# A nanobody against a Methanocella transcriptional regulator

Our target is a transcriptional regulator from Methanocella, or possibly one domain of it: MAEATVEELAGYVSGSVKRKQIVDVLNKNGSETFEALGKLTRTPRNMLEKVLKDMLEKGVIKKQNDAYALTENGVAVVNVLHSMR

We start from this nanobody, a VHH of 125 residues: QVQLVESGGGLVQTGGSLRLSCAASGRTISTESMGWFRQAPGKEREFVSSILGKLGVTFYANSVKGRFTISRDNAKNTVYLQMNSLKAEDTAVYYCAALRPGVYQFYDPSFYEYWGQGTQVTVSS

Residues are numbered sequentially along each chain, without an antibody numbering scheme. Every structure and every change in binding you will meet is a computed prediction, and none has been checked by measurement.

Let's look at the site. The nanobody's CDR2 lies against the target's strands. Its L55 touches the target's S31, E32 and A67, while V57 rests on K62, Q64 and A69. The binder's G56 and T58 supply hydrogen bonds, and F59 reaches the target's K62 and T71.

In CDR3, Y104 meets the target's N29 and G30. The binder's Q105, F106 and Y107 cover the target's T71 and the helical residues E72 and V75.

Each candidate makes its replacements in the incumbent, the best design so far, and is compared with it.

## CDR2 and the strand face

We begin with V57I, and predicted affinity is lower. Valine sits on the target's K62, Q64 and A69. Isoleucine adds just one carbon, yet the model cannot settle on how this candidate docks, so we have no contacts to explain the loss. The starting design stays.

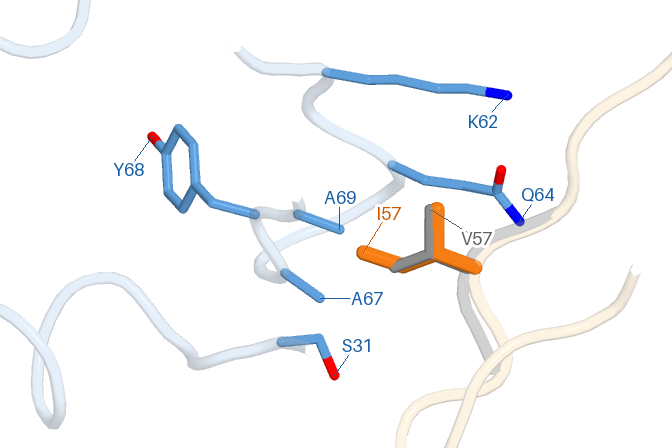
V57I near the target's K62, Q64 and A69, with the old side chain gray, the new one orange and target residues blue. Each close-up shows one of several predicted models, with close polar atoms joined by dashes; the text counts only contacts that most of the models share.

The next candidate combines L55F in CDR2 with F106W and Y107M in CDR3, and it comes out ahead in the prediction. F55 keeps the target's A67, trades S31 and E32 for T33, and makes a backbone hydrogen bond to N65. The binder's G56 also bonds to N65 now, instead of Q64. W106 spreads over the target's L70, T71 and V75, leaving E72 to M107.

Larger rings plausibly cover more surface, but we cannot divide the credit. All three replacements enter the incumbent.

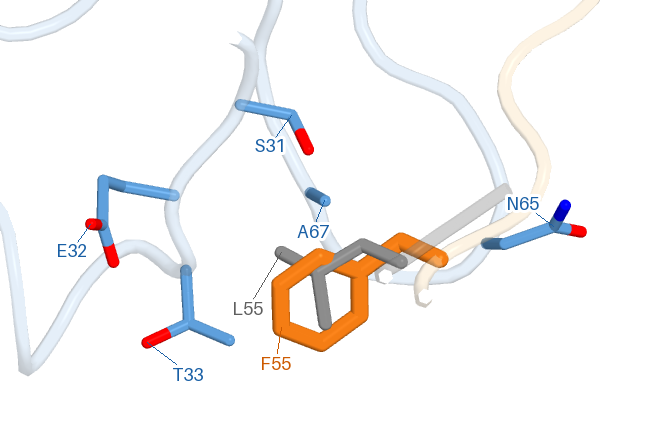
L55F beside the target's S31, E32, T33, N65 and A67.

Now take L52E, F55I and Y104W together. The modelled interaction gets much weaker, with no reliable placement of the binder. L52 has no steady contact with the target, whereas F55 lies on its T33 and A67, and Y104 hydrogen-bonds to its N29 backbone. Adding a charge, removing a ring and enlarging another could each do harm.

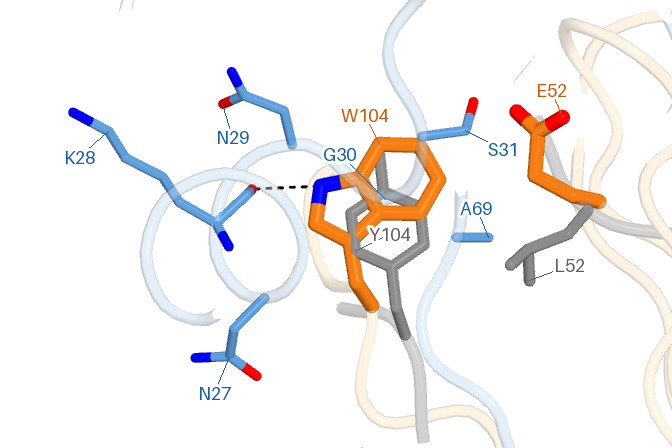
Y104W and L52E with the target's N27 through S31 and A69.

L52W on its own is predicted to be strongly deleterious. Again the docking is uncertain, although the original leucine makes no lasting target contact. Perhaps L52 supports the shape of the binding loops, and tryptophan is too bulky for that job. We keep leucine.

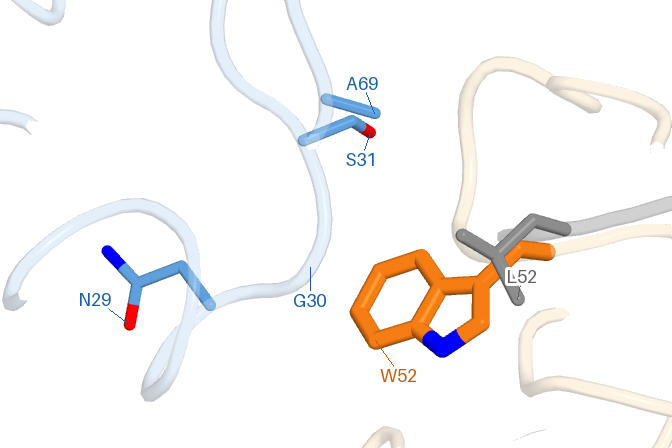
L52W with the target's N29, G30, S31 and A69.

## Both loops across the site

With G56T, G102D and Y104F, predicted affinity is far lower. T56 preserves the backbone bond to the target's N65. The binder's G102 only grazes the target's K28, and aspartate there finds no steady partner despite that nearby positive charge. F104 still rests on the target's N29 and G30, but loses K28 and, lacking a hydroxyl, the bond to the N29 backbone. That bond is a reasonable suspect, though it is not tested alone here.

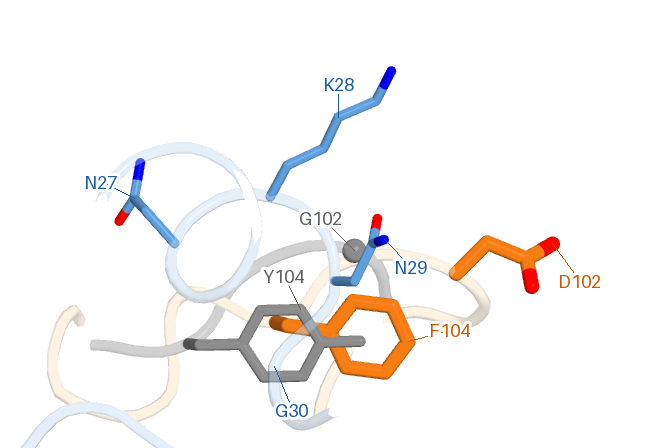
Y104F and G102D beside the target's N27, K28, N29 and G30.

Pairing T58I with Y104W is heavily disfavored by the calculation. T58 bonds through its backbone to the target's K62 and Q64, and through its side chain to Q64. Isoleucine cannot make that side-chain bond, and tryptophan removes the hydroxyl at 104. No dependable complex emerges to tell us which matters more.

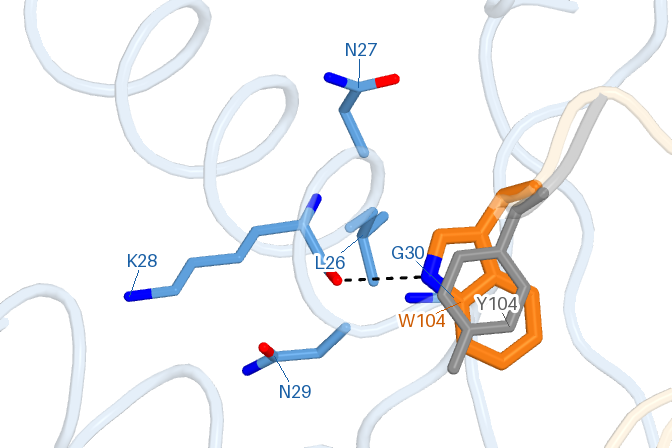
Y104W next to the target's L26 through G30.

F55W, V57T and W106Y together fall far behind in the prediction. The candidate enlarges the ring over the target's T33 and A67, puts a hydroxyl where valine meets A69, and shrinks the ring on L70 and V75. A poorer nonpolar fit is plausible, but the binding geometry is too uncertain to show it.

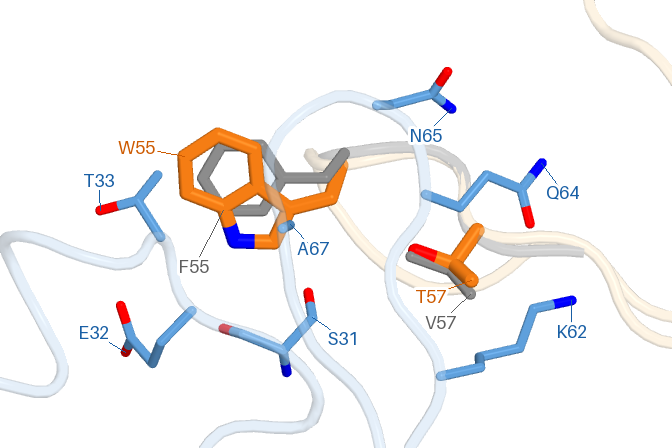
V57T and F55W, overlaid on the earlier design's pose, with the target's S31 through T33, K62, Q64, N65 and A67.

What about F55H, Y104K and W106L? Predicted affinity drops sharply, and the model again finds no convincing arrangement. Histidine is more polar than the phenylalanine it replaces, and leucine offers less surface than tryptophan. Lysine also puts a positive charge at a position that touches the target's K28, which may be unfavorable.

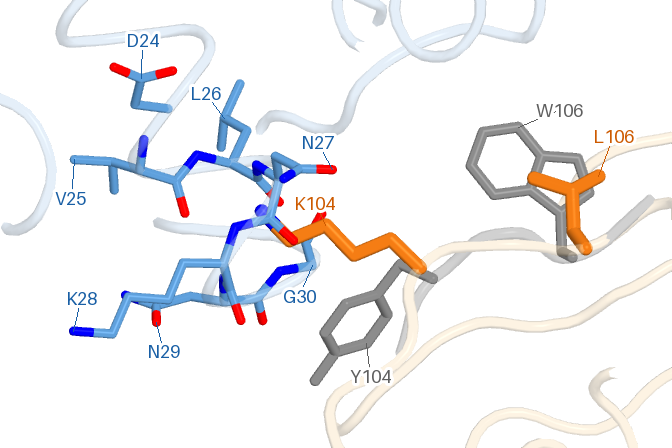
Y104K and W106L, overlaid on the earlier design's pose, with the target's D24 through G30.

Next come T31K in CDR1 and V57I in CDR2, and the modelled interaction gets stronger. Neither threonine nor lysine at the binder's position 31 holds a steady target contact. I57 keeps the target's K62, Q64 and A69 and adds A67 and Y68, as a slightly larger hydrophobic side chain might.

Remember that V57I alone is disfavored in the starting design. The difference could lie in the intervening replacements or in K31. We carry both K31 and I57 forward.

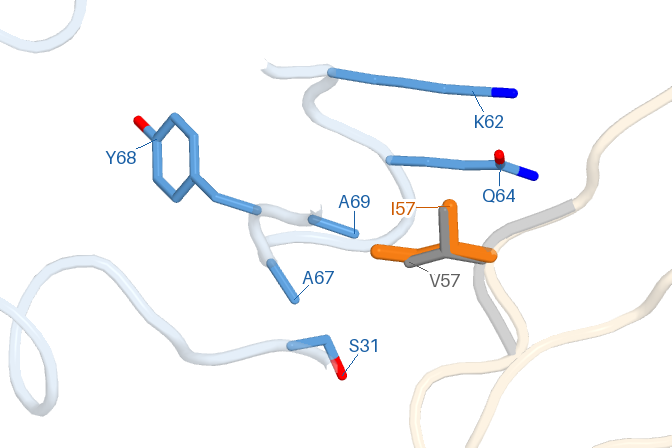
V57I among the target's S31, K62, Q64, A67, Y68 and A69.

## CDR3 and the target's helices

Y104L, made alone, is predicted to be highly deleterious. Tyrosine touches the target's K28, N29 and G30 and bonds to the N29 backbone, whereas leucine touches only N27. The binder shifts, and its I57 loses the target's Y68. I infer that a purely nonpolar side chain is a poor match for this stretch of exposed backbone.

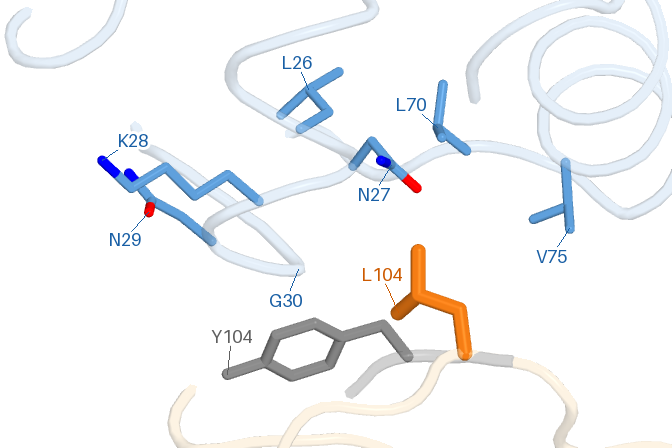
Y104L with the target's L26 through G30, L70 and V75.

The combination of G56L, Y104Q and M107L is favored by the calculation. Q104 touches the target's N27 and G30 and hydrogen-bonds to the backbone of N27, so its amide finds a different partner from tyrosine's. L56 retains the backbone bond to the target's N65, and L107 stays on E72.

Elsewhere, the binder's F59 picks up the target's T71 as W106 releases it, and I57 loses A67 and Y68. This candidate cannot tell us which replacement helps, and all three pass into the incumbent.

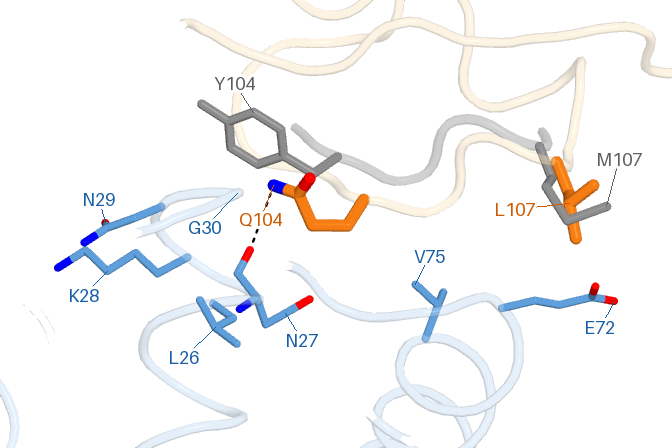
Y104Q and M107L with the target's L26 through G30, E72 and V75.

F55Q, F59I and W106F leave predicted affinity much lower. In the incumbent, F55 covers the target's S31, T33 and A67, F59 spans K62 and T71, and W106 now rests on E72. Each replacement removes or shrinks an aromatic ring. Lost surface is a possible cause, but there is no trustworthy docked structure to inspect.

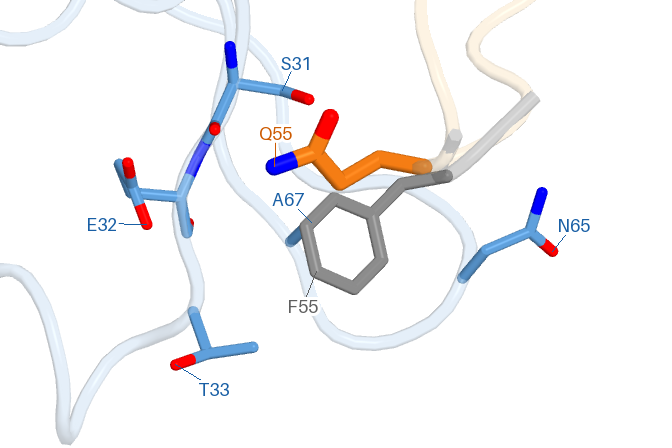
F55Q, overlaid on the earlier design's pose, near the target's S31, E32, T33, N65 and A67.

A candidate with G102Y, Q104L and Q105E also comes out far behind in the prediction. Its placement is unresolved, so we reason from the incumbent. Tyrosine adds bulk where glycine skims the target's N27, and leucine cannot keep the side-chain bond to that residue's backbone. The binder's Q105 touches the target's V75 and bonds to N79, and glutamate would bring a charge to that spot.

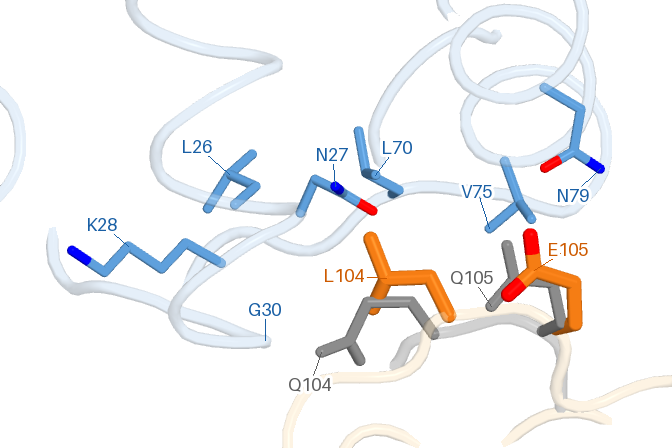
Q104L and Q105E, overlaid on the earlier design's pose, with the target's L26, N27, K28, G30, L70, V75 and N79.

Now we restore methionine with L107M alone, and predicted affinity is higher. Leucine touches the target's E72, while methionine reaches both E72 and V75. Its longer, unbranched chain seems to fit better along the helix in this setting. That suggests the earlier move to leucine was a cost outweighed by its companions. M107 joins the incumbent.

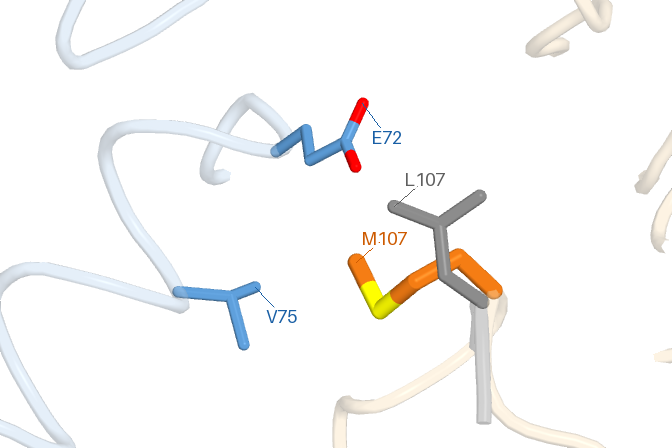
L107M against the target's E72 and V75.

Another reversal, Q104Y, makes the modelled interaction much weaker. Tyrosine bonds once more to the target's N29 backbone and touches N29 and G30, but the bond to N27 is gone, and the binder's M107 loses V75.

This single replacement isolates glutamine's advantage in the present design. Both residues make a hydrogen bond, so the likely difference is where it forms and how the rest of CDR3 then sits. Q104 stays.

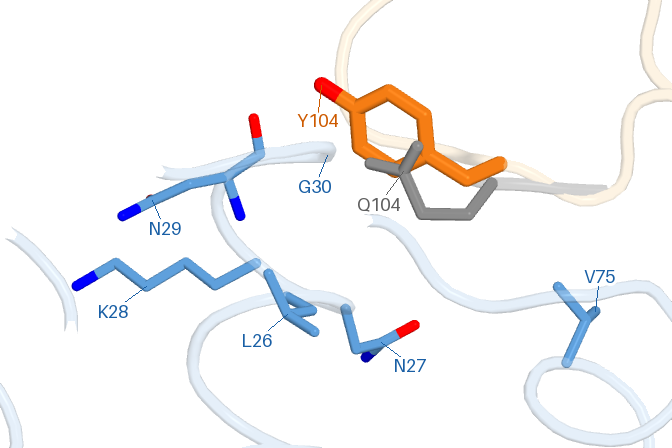
Q104Y with the target's L26 through G30 and V75.

## CDR2 from position 53 to 59

G53P is predicted to be neutral. Glycine has no steady target contact, and proline only brushes the target's S31. The binder's F55 gains the target's E32, I57 gains Y68, and F59 exchanges T71 for L70. The loop apparently tolerates a stiffer backbone, but the extra contacts bring no clear predicted benefit, so glycine remains.

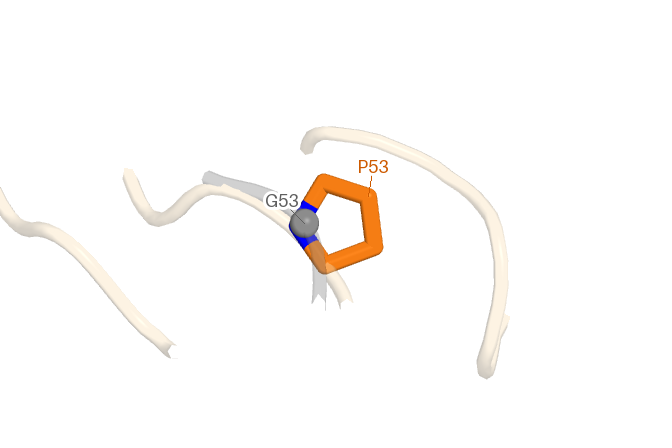
G53P in close-up, with no target residue near enough to be drawn.

F55L, T58F and F59L together are strongly disfavored by the calculation. The leucines remove the rings that lie on the target's T33 and A67 and on its K62 and T71. Phenylalanine at 58 replaces the hydroxyl that bonds to the target's Q64 with a bulky nonpolar group. The model offers no secure binding mode, so we cannot single out a cause.

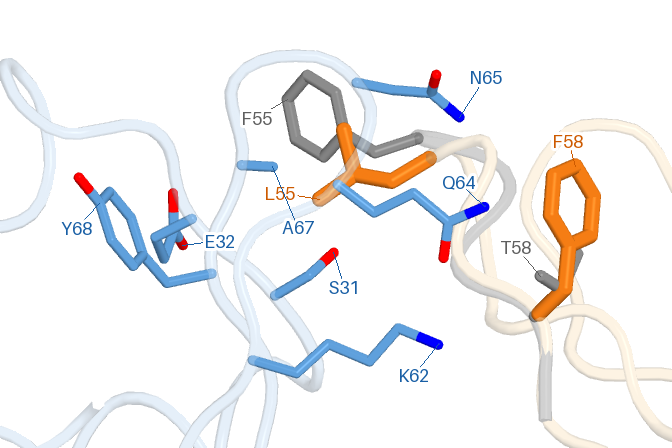
F55L and T58F, overlaid on the earlier design's pose, with the target's S31, E32, K62, Q64, N65, A67 and Y68.

## What this target wants from a binder

The best design overall is the incumbent established by L107M: QVQLVESGGGLVQTGGSLRLSCAASGRTISKESMGWFRQAPGKEREFVSSILGKFLITFYANSVKGRFTISRDNAKNTVYLQMNSLKAEDTAVYYCAALRPGVQQWMDPSFYEYWGQGTQVTVSS

It differs from the start by T31K, L55F, G56L, V57I, Y104Q, F106W and Y107M. It comes out far ahead of the start in the prediction, and its interface is modelled with confidence.

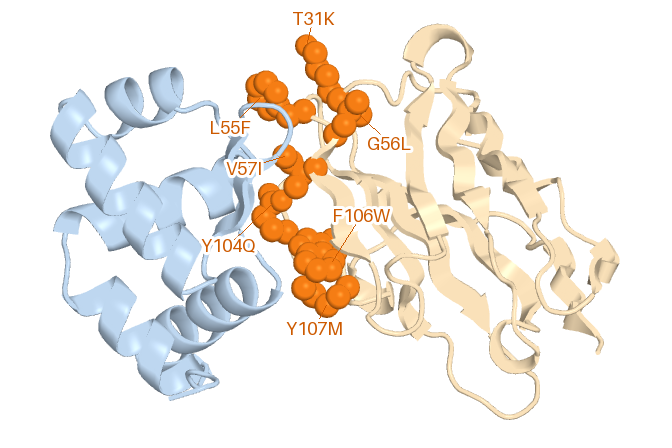
The final complex, with the target pale blue, the binder pale orange and side chains that differ from the start as orange spheres.

On the strand face, the predictions favor a CDR2 that combines hydrogen bonds with nonpolar coverage. The backbones of F55 and L56 bond to the target's N65, and the small, polar T58 bonds to K62 and Q64. Around them, F55 covers the target's T33 and A67, I57 lies across the strands, and F59 reaches T71. These side-chain preferences come mostly from combined replacements, and isoleucine's value depends on context.

In CDR3, the evidence is more direct. The predictions favor glutamine at 104, a neutral amide bonding to the target's N27 backbone, and flexible methionine over leucine at 107, against E72 and V75. Between them, Q105 bonds to the target's N79 and the large W106 ring rests on E72, though neither is tested alone.

The calculations argue against leucine at 104, a return to tyrosine there, and tryptophan at 52, even though that position has no steady target contact. More tentatively, they disfavor giving up the rings at 55, 59 and 106 or the hydroxyl at 58.